Designing a minibinder against ribosomal RNA small subunit methyltransferase A

How does a small protein hold on to a surface where charged and oily groups sit side by side? That is the problem posed by this site on the bacterial ribosomal RNA small subunit methyltransferase A. Lysines, an arginine and glutamates lie among aromatic rings, and any charge a binder covers needs some return for the water it loses.

Here is the target: MSKNTNIEIKAKKKFGQNFLNNQKIIDQIVEIISPEGKNIIEIGPGMGAITKKIVQKSKKLVAYEIDNDMVEYLTKNNILNNQQIIHQDFLESDLSIYNDYQIVGNIPYYITSEILFKIIDFRQNFNKVTLMVQNEVADRIVAKINTPEYSKLSLTLQYVATVNKVLFVDKKHFEPSPKVDSAIVTIEFNKEAKNFENLKDFFKLCFLSRRKKLTWSLKTKYSNEKITKAYNTLKLSDLTRIQQLDLEKVIRLYEELEK

And here is the starting binder, 78 residues long: DDDATDDDDKLSPRQRDAGRRLLEAVNELNALGGDDDLVLEGNALLLELGAAEPPDRKAIRIKIERVAAEMERRIAAR

The predicted pose of the binder on its target:
């Protein structure tokens, strides 16, 4: 008996690697996207489970797909036409040409940070992002102080956006089932945030050694005199650790240190 | 340092290349069939890279490159 008896099953795995197979979950994601009358960019439509639900409701849909076989599948099955699908790596796209778009996607999880930070670079062009990510990454995105998940990613995204973890997606709802759960996050940009690059560098500094006193990290850049003055102004203890400071306090600390 | 990056919000060029290399190998080997355990290992490493904090990425990248090379050897043998 030839090992080729499972070729069709393996081809489906290739096209829809870990594809979502629960219609109730798909409908919940579509409701979160709220596609009616909207302009939408979809990253990595795959076999089009979400795509076919949103394309007829949206005002305009543009999909980026790197895999030629997926492009052919989507067009051959009339899920997308040739004007809607762009055979290109999203990371190489020119996002400056878009205005008033929502970005949606279920992307290879290893490049989640790359995708997020490309979108942030063009945040003036977009109002909302709806992404499926690993649940662990979602928890870091929305994390609050005094939790293990609170991180540089938390501060950075929360500085430029309102972020929400809006749906937990159990790994059992994918075929095949991955080793990790997923979640849907929404990111709604605050287009008035300024000084992003300097604050991003400061957030990185603050998290250099999260297990030590925050002054340990700050001393790599600032004098003891500046640190003491800022701490007195903000009424911070010498024992303060970065996970104890919310975004507002971290920003105020930066401002005091840069005086 | 091949794992260093100016912006630790992003993978280093070597880490991103390793991830892309592994993903491509996983897809091709899975389509050929017969290597399900190695395909599962590759997919697990891609998930680990996606969730990794910066200090952990080097160790994961090394495993990725080893597994990708093994997959590529099996693909070439077909």
């Amino acid at each position: 008996m030839s090992k080729n008896t499972n070729i069709e099953i393996k081809a489906k795995k290739k096209f829809g690697q870990n594809f979502l197979n629960n219609q109730k979950i798909i409908d919940q994601i579509v409701e979160i996207i709220s596609p009616e009358g909207k302009n939408i960019i979809e990253i990595g439509p795959g076999m089009g489970a979400i795509t076919k639900k949103i394309v007829q409701k949206s005002k305009k849909l543009v999909a980026y797909e790197i895999d030629n076989d997926m492009v052919e599948y989507l067009t051959k099955n009339n899920i997308l036409n040739n004007q809607q699908i762009i055979h290109q790596d999203f990371l190489e796209s020119d996002l400056s040409i878009y205005n008033d778009y929502q970005i949606v996607g279920n992307i290879p999880y290893y490049i989640t940070s790359e995708i997020l930070f490309k979108i942030i670079d063009f945040r003036q062009n977009f109002n909302k992002v709806t992404l499926m990510v690993q649940n662990e990454v979602a928890d870091r995105i929305v994390a609050k102080i005094n939790t293990p998940e609170y991180s540089k990613l938390s501060l950075t995204l929360q500085y430029v956006a309102t972020v929400n973890k809006v749906l937990f997606v159990d790994k059992k709802h994918f075929e095949p089932s991955p080793k990790v759960d997923s979640a849907i996050v929404t990111i709604e940009f605050n287009k008035e945030a300024k000084n992003f690059e300097n604050l991003k560098d400061f957030f990185k500094l603050c998290f250099l050694s999260r297990r030590k006193k925050l002054t340990w990290s700050l001393k790599t850049k600032y004098s003891n005199e500046k640190i003491t003055k800022a701490y007195n102004t903000l009424k911070l203890s010498d024992l303060t650790r970065i996970q104890q400071l919310d975004l507002e306090k971290v920003i105020r600390l930066y401002e005091e240190l840069e005086k | 340092d091949d794992d260093a990056t100016d912006d630790d919000d992003k993978l280093s060029p070597r880490q991103r290349d390793a991830g892309r290399r592994l993903l491509e190998a996983v897809n091709e080997l899975n389509a050929l069939g017969g290597d399900d355990d190695l395909v599962l290992e590759g997919n697990a490493l891609l998930l680990e890279l996606g969730a990794a904090e910066p200090p952990d990425r080097k160790a994961i990248r090394i495993k990725i490159e080893r597994v990708a090379a093994e997959m590529e050897r099996r693909i070439a043998a077909r």

Every structure and binding effect we discuss is predicted by computation, and none is measured in a laboratory. Each mutant is made from the best design so far, which we call the reference, and compared with it. The changes are always in the binder.

1. We begin in the binder's second helix with L46->K + L47->K. L46 rests against target Y110, while L47 touches target Y109 and V180 and has a backbone hydrogen bond to Q134. With these lysines, affinity is predicted to fall steeply, so we keep the starting design. The mutant cannot be placed reliably on the target. Plausibly, charged side chains are poor substitutes for leucines on this patch, though we cannot divide the blame.

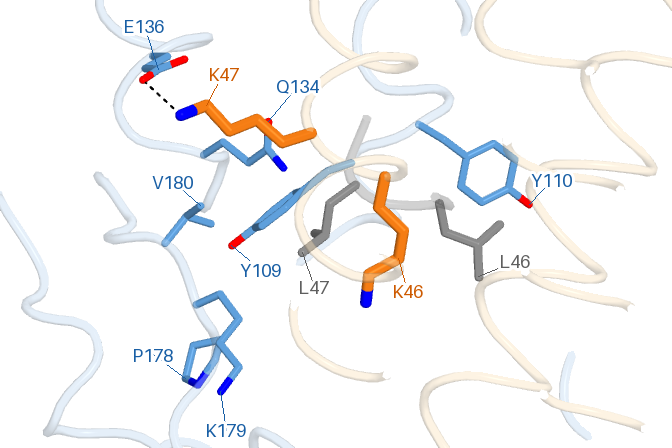
L46->K + L47->K near target Y109, Y110, Q134 and V180, with old side chains gray, new ones orange and target residues blue. Dashes in these pictures mark polar contacts in a single prediction; some don't hold up in repeat predictions, and the text doesn't count them.

2. E53->D shortens a loop residue that forms a salt bridge with target R140. Its predicted binding is judged better than the reference's, and we carry it forward. The binder shifts, leaving D53 just grazing target F207. Binder D8 trades its salt bridge from target K152 to K204, and binder N27 reaches target G16 and N18, while binder D7 and L11 lose their bonds to the target. The gain probably comes from this resettling as a whole.

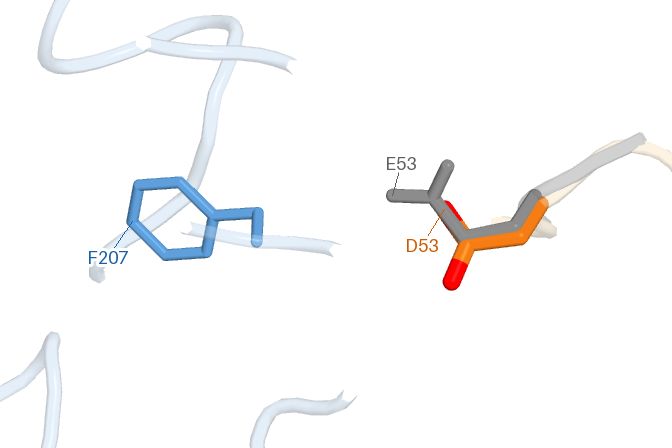
E53->D near target F207, with the old binder laid onto the new pose.

3. Next comes D9->N + N43->D. In the opening loop, D9 touches target F117 and pairs with K152 and K200; in the second helix, N43 touches target V180 and hydrogen-bonds to Y109. With these changes, modelled binding improves, giving a new reference. Both positions keep their packing but lose those polar links. Meanwhile binder D53 pairs with target K152, and binder L11 regains a backbone hydrogen bond to target E114, which may outweigh the losses.

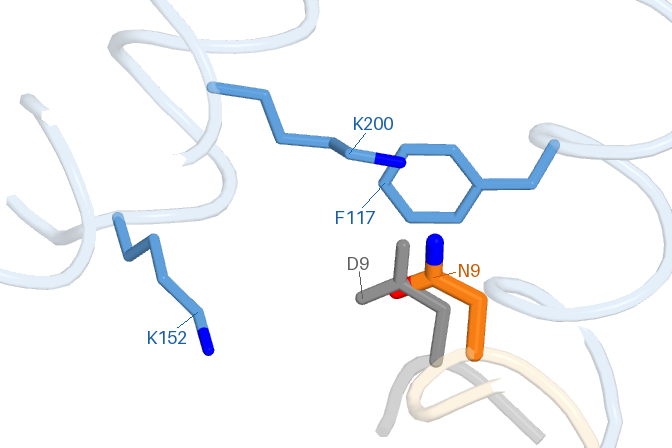
D9->N with target F117, K152 and K200.

4. Now take G50->E + D53->E. G50, in the second helix, only brushes target Y110 and S113, and D53 pairs with target K152. The computed effect is favorable for binding, and both changes join the reference. E50 lies against target Y109, Y110, T112 and V137, hydrogen-bonds to the backbone and side chain of S113, and forms a salt bridge with R140. E53 keeps target K152, which now also hydrogen-bonds to binder N9. Filling the space beside the glycine with a well-partnered acid looks like the reason, although that change is not tested alone.

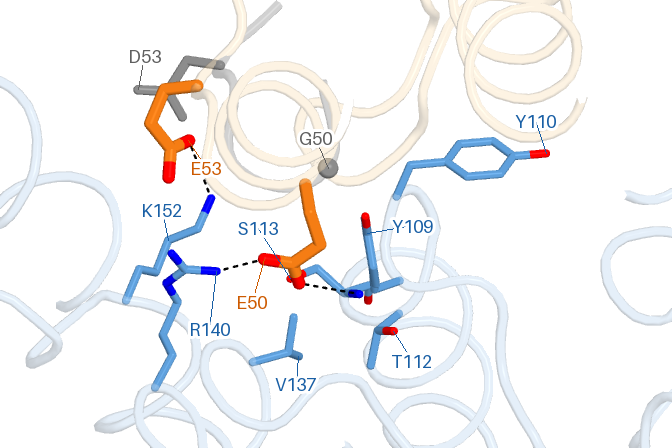
G50->E + D53->E with target Y109, Y110, T112, S113, V137, R140 and K152.

5. R16->N + D36->W alters two helices. In the first, R16 leans on target L91 and pairs with E114; in the second, D36 pairs with target K179. The prediction is a far worse binder, and the reference stands. N16 hardly reaches the target, W36 touches K179 without a complementary charge, and binder N30 loses its hydrogen bond to that lysine. Either lost salt bridge could contribute.

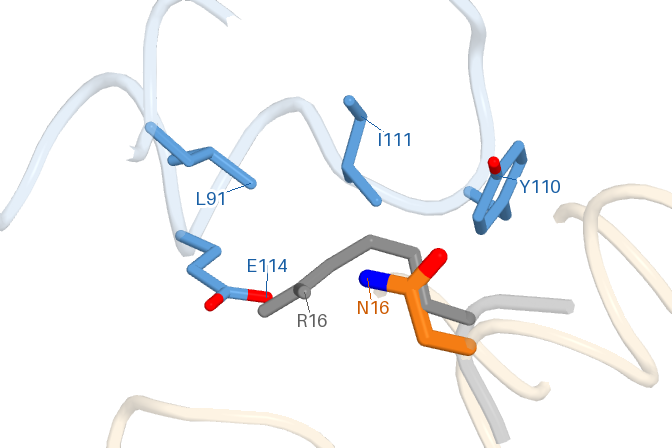
R16->N with target L91, Y110, I111 and E114.

6. E24->M replaces a first-helix glutamate that lies against target K14. Affinity is expected to stay about where it is, so we keep the glutamate. The methionine finds no lasting contact with the target, which suggests that the touch on K14 is worth little. Opposite charges can be neighbors without adding much to an interface.

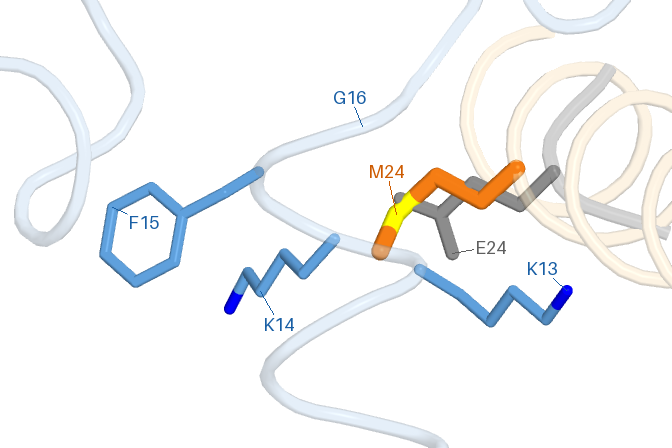
E24->M with target K13, K14, F15 and G16.

7. D36->F changes only the aspartate that packs and pairs with target K179. Set against the reference, its computed binding is worse, and we drop it. The ring still touches the lysine, but the salt bridge is gone, as it is with tryptophan. We can infer that the negative charge here offers more than an aromatic surface does.

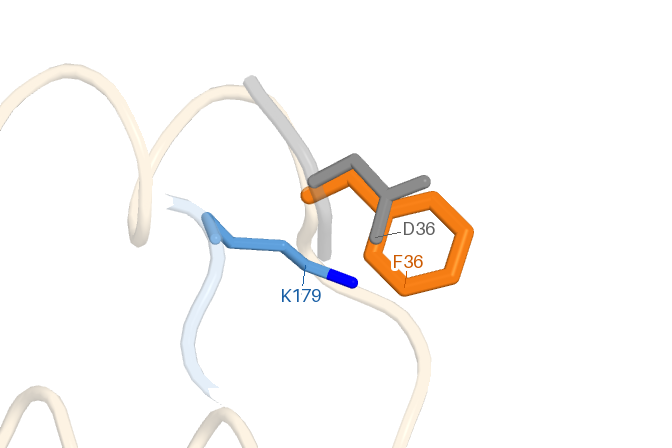
D36->F beside target K179.

8. N27->Y enlarges a first-helix residue that touches target G16 and hydrogen-bonds to N18. With tyrosine, predicted binding holds roughly steady, and the reference is unchanged. The ring spreads over target K12, K13, G16, Q17, N18 and P176, but the hydrogen bond disappears. Perhaps the broader contact just repays that loss.

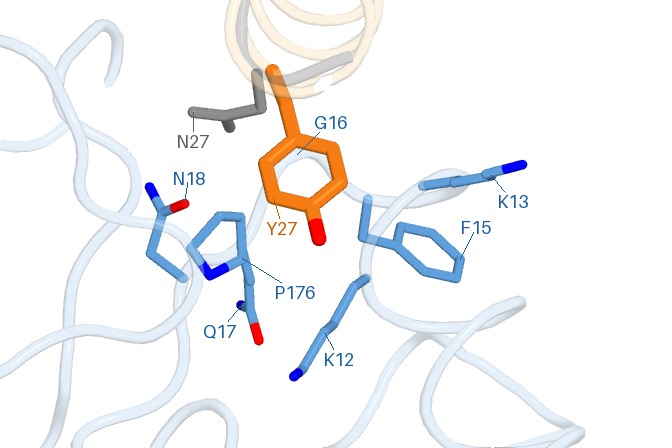
N27->Y with target K12, K13, G16, Q17, N18 and P176.

9. Consider N9->H + E50->I. N9 touches target F117 and hydrogen-bonds to K152; E50 sits against the target's tyrosines and bonds to S113 and R140. The modelled effect is strongly unfavorable for binding, so neither change is kept. H9 retains only target F117, and I50 only target Y109 and Y110, while binder R16 and L46 lose packing. Isoleucine cannot replace the glutamate's polar bonds, a likely cost, though the histidine may share responsibility.

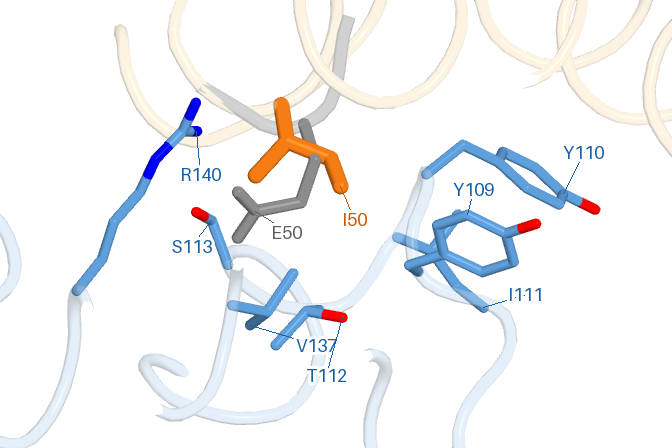
E50->I with target Y109, Y110, T112, S113, V137 and R140.

10. G19->V + E50->I replaces the same glutamate, the partner of target S113 and R140, along with a first-helix glycine that skims target Y110. The result is a much worse predicted binder, which we discard. No dependable arrangement of the complex emerges, so we have no contacts to read. The isoleucine shared with the previous mutant is a suspect, but valine might also crowd Y110.

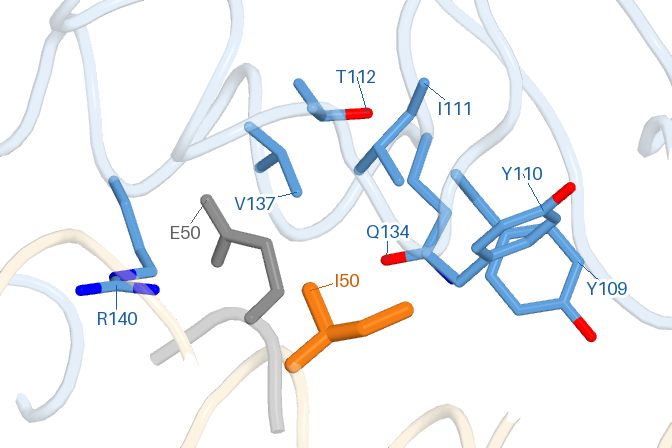
E50->I with target Y109, Y110, Q134, V137 and R140.

11. In N9->I + R16->H, we replace the asparagine that meets target F117 and K152, and the arginine that meets target L91 and E114. Affinity is predicted to decrease, and the reference stays. I9 touches target E114 and F117 but cannot hydrogen-bond to K152 with its side chain. H16 hydrogen-bonds to E114 in place of the salt bridge. A new pairing of binder D8 with target K152 apparently does not make up the difference.

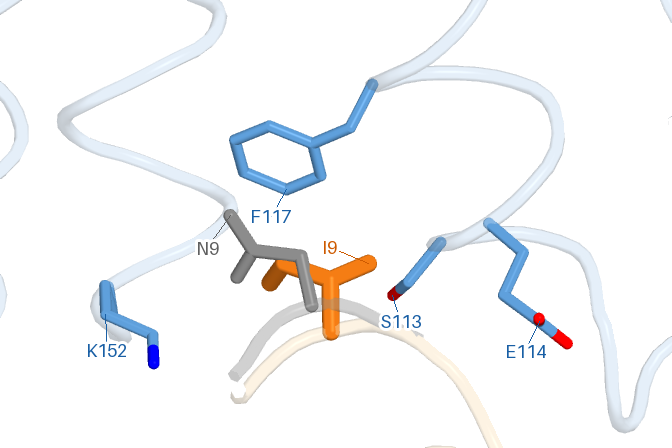
N9->I with target S113, E114, F117 and K152.

12. R16->V + E53->H takes away the salt-bridge partners of target E114 and K152, respectively. Compared with the reference, its modelled binding is far worse, and we set it aside. V16 makes only glancing contact with target Y110 and E114, as does H53 with target F207 and L208. Lost charge pairing is the likely explanation, with each position's share unknown.

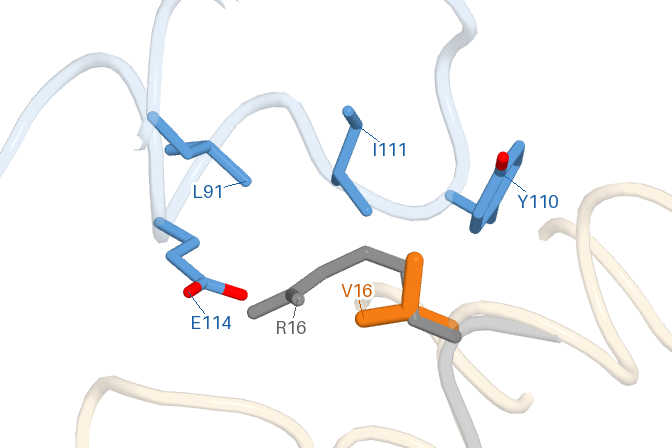
R16->V with target L91, Y110, I111 and E114.

13. On to E24->T + L49->W. E24 touches target K14, and L49, in the second helix, is at the edge of contact with target Y110. With this pair, computed binding weakens, and neither is retained. T24 has no persistent partner. W49 settles on Y110, as does binder R20, but binder L46 loses that ring, and binder D43 and E50 lose target Y109. Since methionine at position 24 is tolerated, we may suspect the bulky tryptophan of disturbing its neighbors.

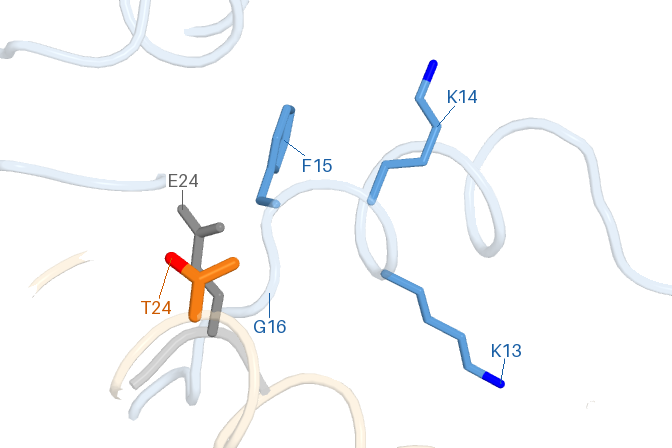
E24->T with target K13, K14, F15 and G16.

14. N9->L changes just the loop asparagine that touches target F117 and hydrogen-bonds to K152. The predicted effect is unfavorable for binding, so asparagine stays. Leucine keeps F117 but loses the hydrogen bond; elsewhere, binder R20 gains a salt bridge to target D89 and binder E50 loses target V137. Histidine and isoleucine also lack the bond to K152, suggesting that packing on F117 is only part of this position's job.

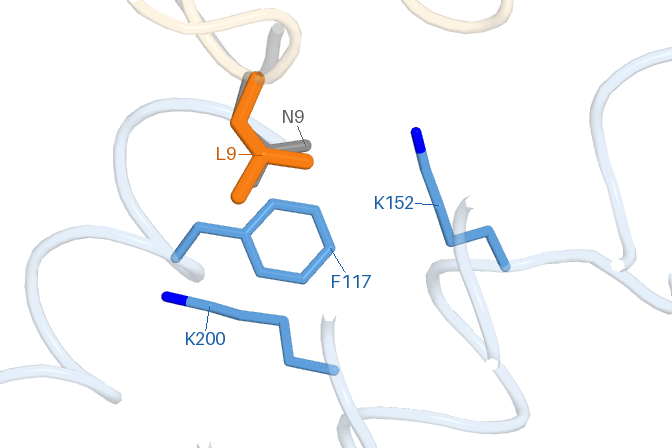
N9->L with target F117, K152 and K200.

15. L23->Q + L40->R replaces a first-helix leucine lying on target Y110 and a second-helix leucine lying on target K179. The prediction is a better binder, and it becomes the reference. Q23 still rests on Y110, while R40 puts a positive charge near the positive K179. Binder D43, L46 and E50 all lose contact with target Y109. These contacts do not explain the gain, and we cannot credit either change separately.

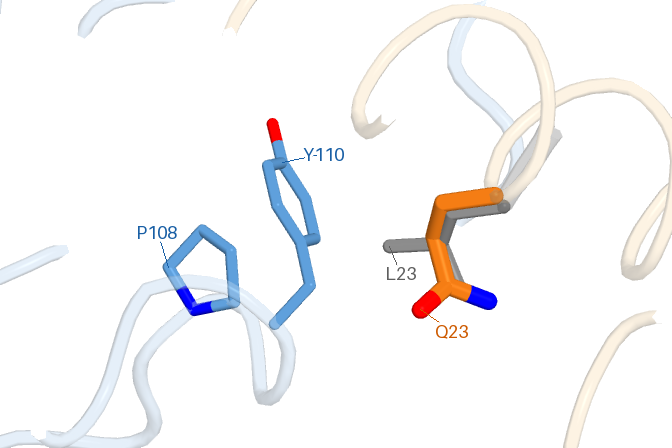
L23->Q with target P108 and Y110.

16. R20->F + L46->F involves two neighbors of target Y110: R20, in the first helix, has a backbone hydrogen bond with it, and L46 packs against it. With the phenylalanines, affinity is expected to decrease, so we keep the reference. Both rings touch Y110, but the hydrogen bond goes and binder E50 loses its contact with that tyrosine. Those losses may outweigh gains elsewhere, including a salt bridge from binder R16 to target E92.

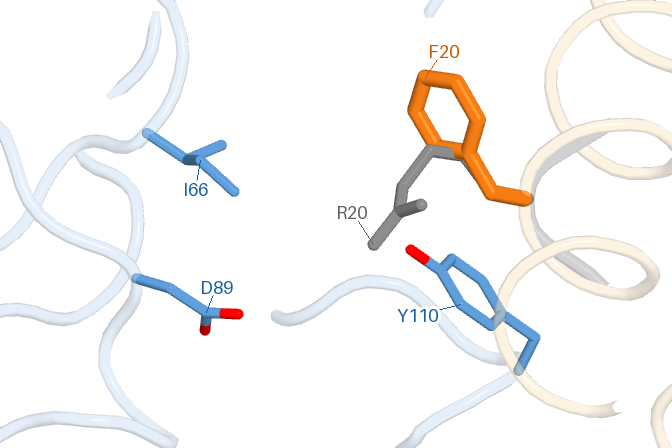
R20->F with target I66, D89 and Y110.

17. Now N30->S + E53->P. N30, in the first helix, hydrogen-bonds to target K179 and the backbone of S177, and E53 pairs with target K152. Weighed against the reference, its predicted binding is far worse, and it is not adopted. The shorter serine scarcely reaches those partners, and the proline holds no stable contact. Binder D36 also stops packing against target K179. Weakened attachment at both lysines is a reasonable explanation, and proline may also reshape the loop.

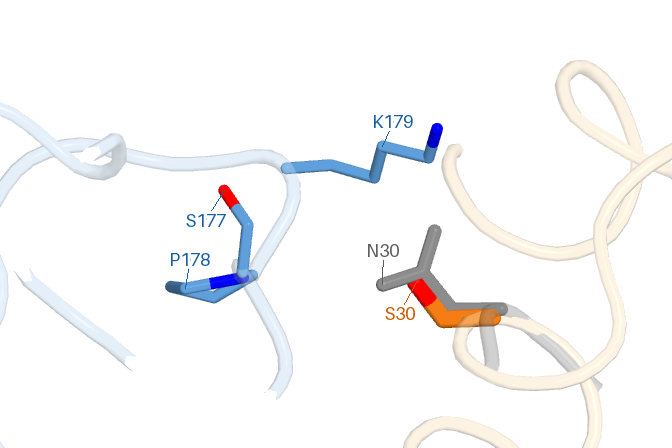
N30->S with target S177, P178 and K179.

The best design overall is mutant 15, which is predicted to bind far better than the start and has a confidently modelled interface. It carries D9->N + L23->Q + L40->R + N43->D + G50->E, with position 53 back at its original glutamate.

Here is its sequence: DDDATDDDNKLSPRQRDAGRRLQEAVNELNALGGDDDLVREGDALLLELEAAEPPDRKAIRIKIERVAAEMERRIAAR

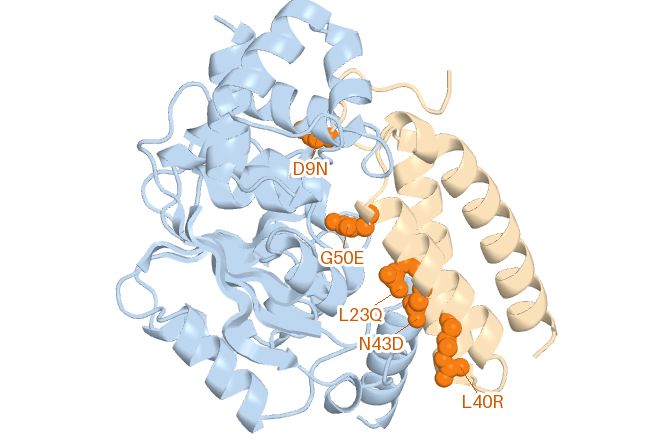
The whole final complex, with the target pale blue, the binder pale orange and side chains that differ from the start as orange spheres.

So what does this target want? The predictions favor well-placed polar partners around a patch of packing. Single changes give the clearest evidence: an asparagine at binder position 9 for target F117 and K152, and an acid at binder position 36 for target K179. Paired changes point to a glutamate at 50 for target S113 and R140, an arginine at 16 for target L91 and E114, an acid at 53 for target K152, and an asparagine at 30 for target S177 and K179.

Around the target's tyrosines, the predictions favor keeping binder L46, L47 and R20. Binder Q23 and R40 are favored together for reasons we cannot see, and positions 24 and 27 allow some latitude. The things to avoid are lysines at 46 and 47 together, extra aromatic bulk around target Y110, and oily side chains in place of the polar partners of target R140, K152 and K179.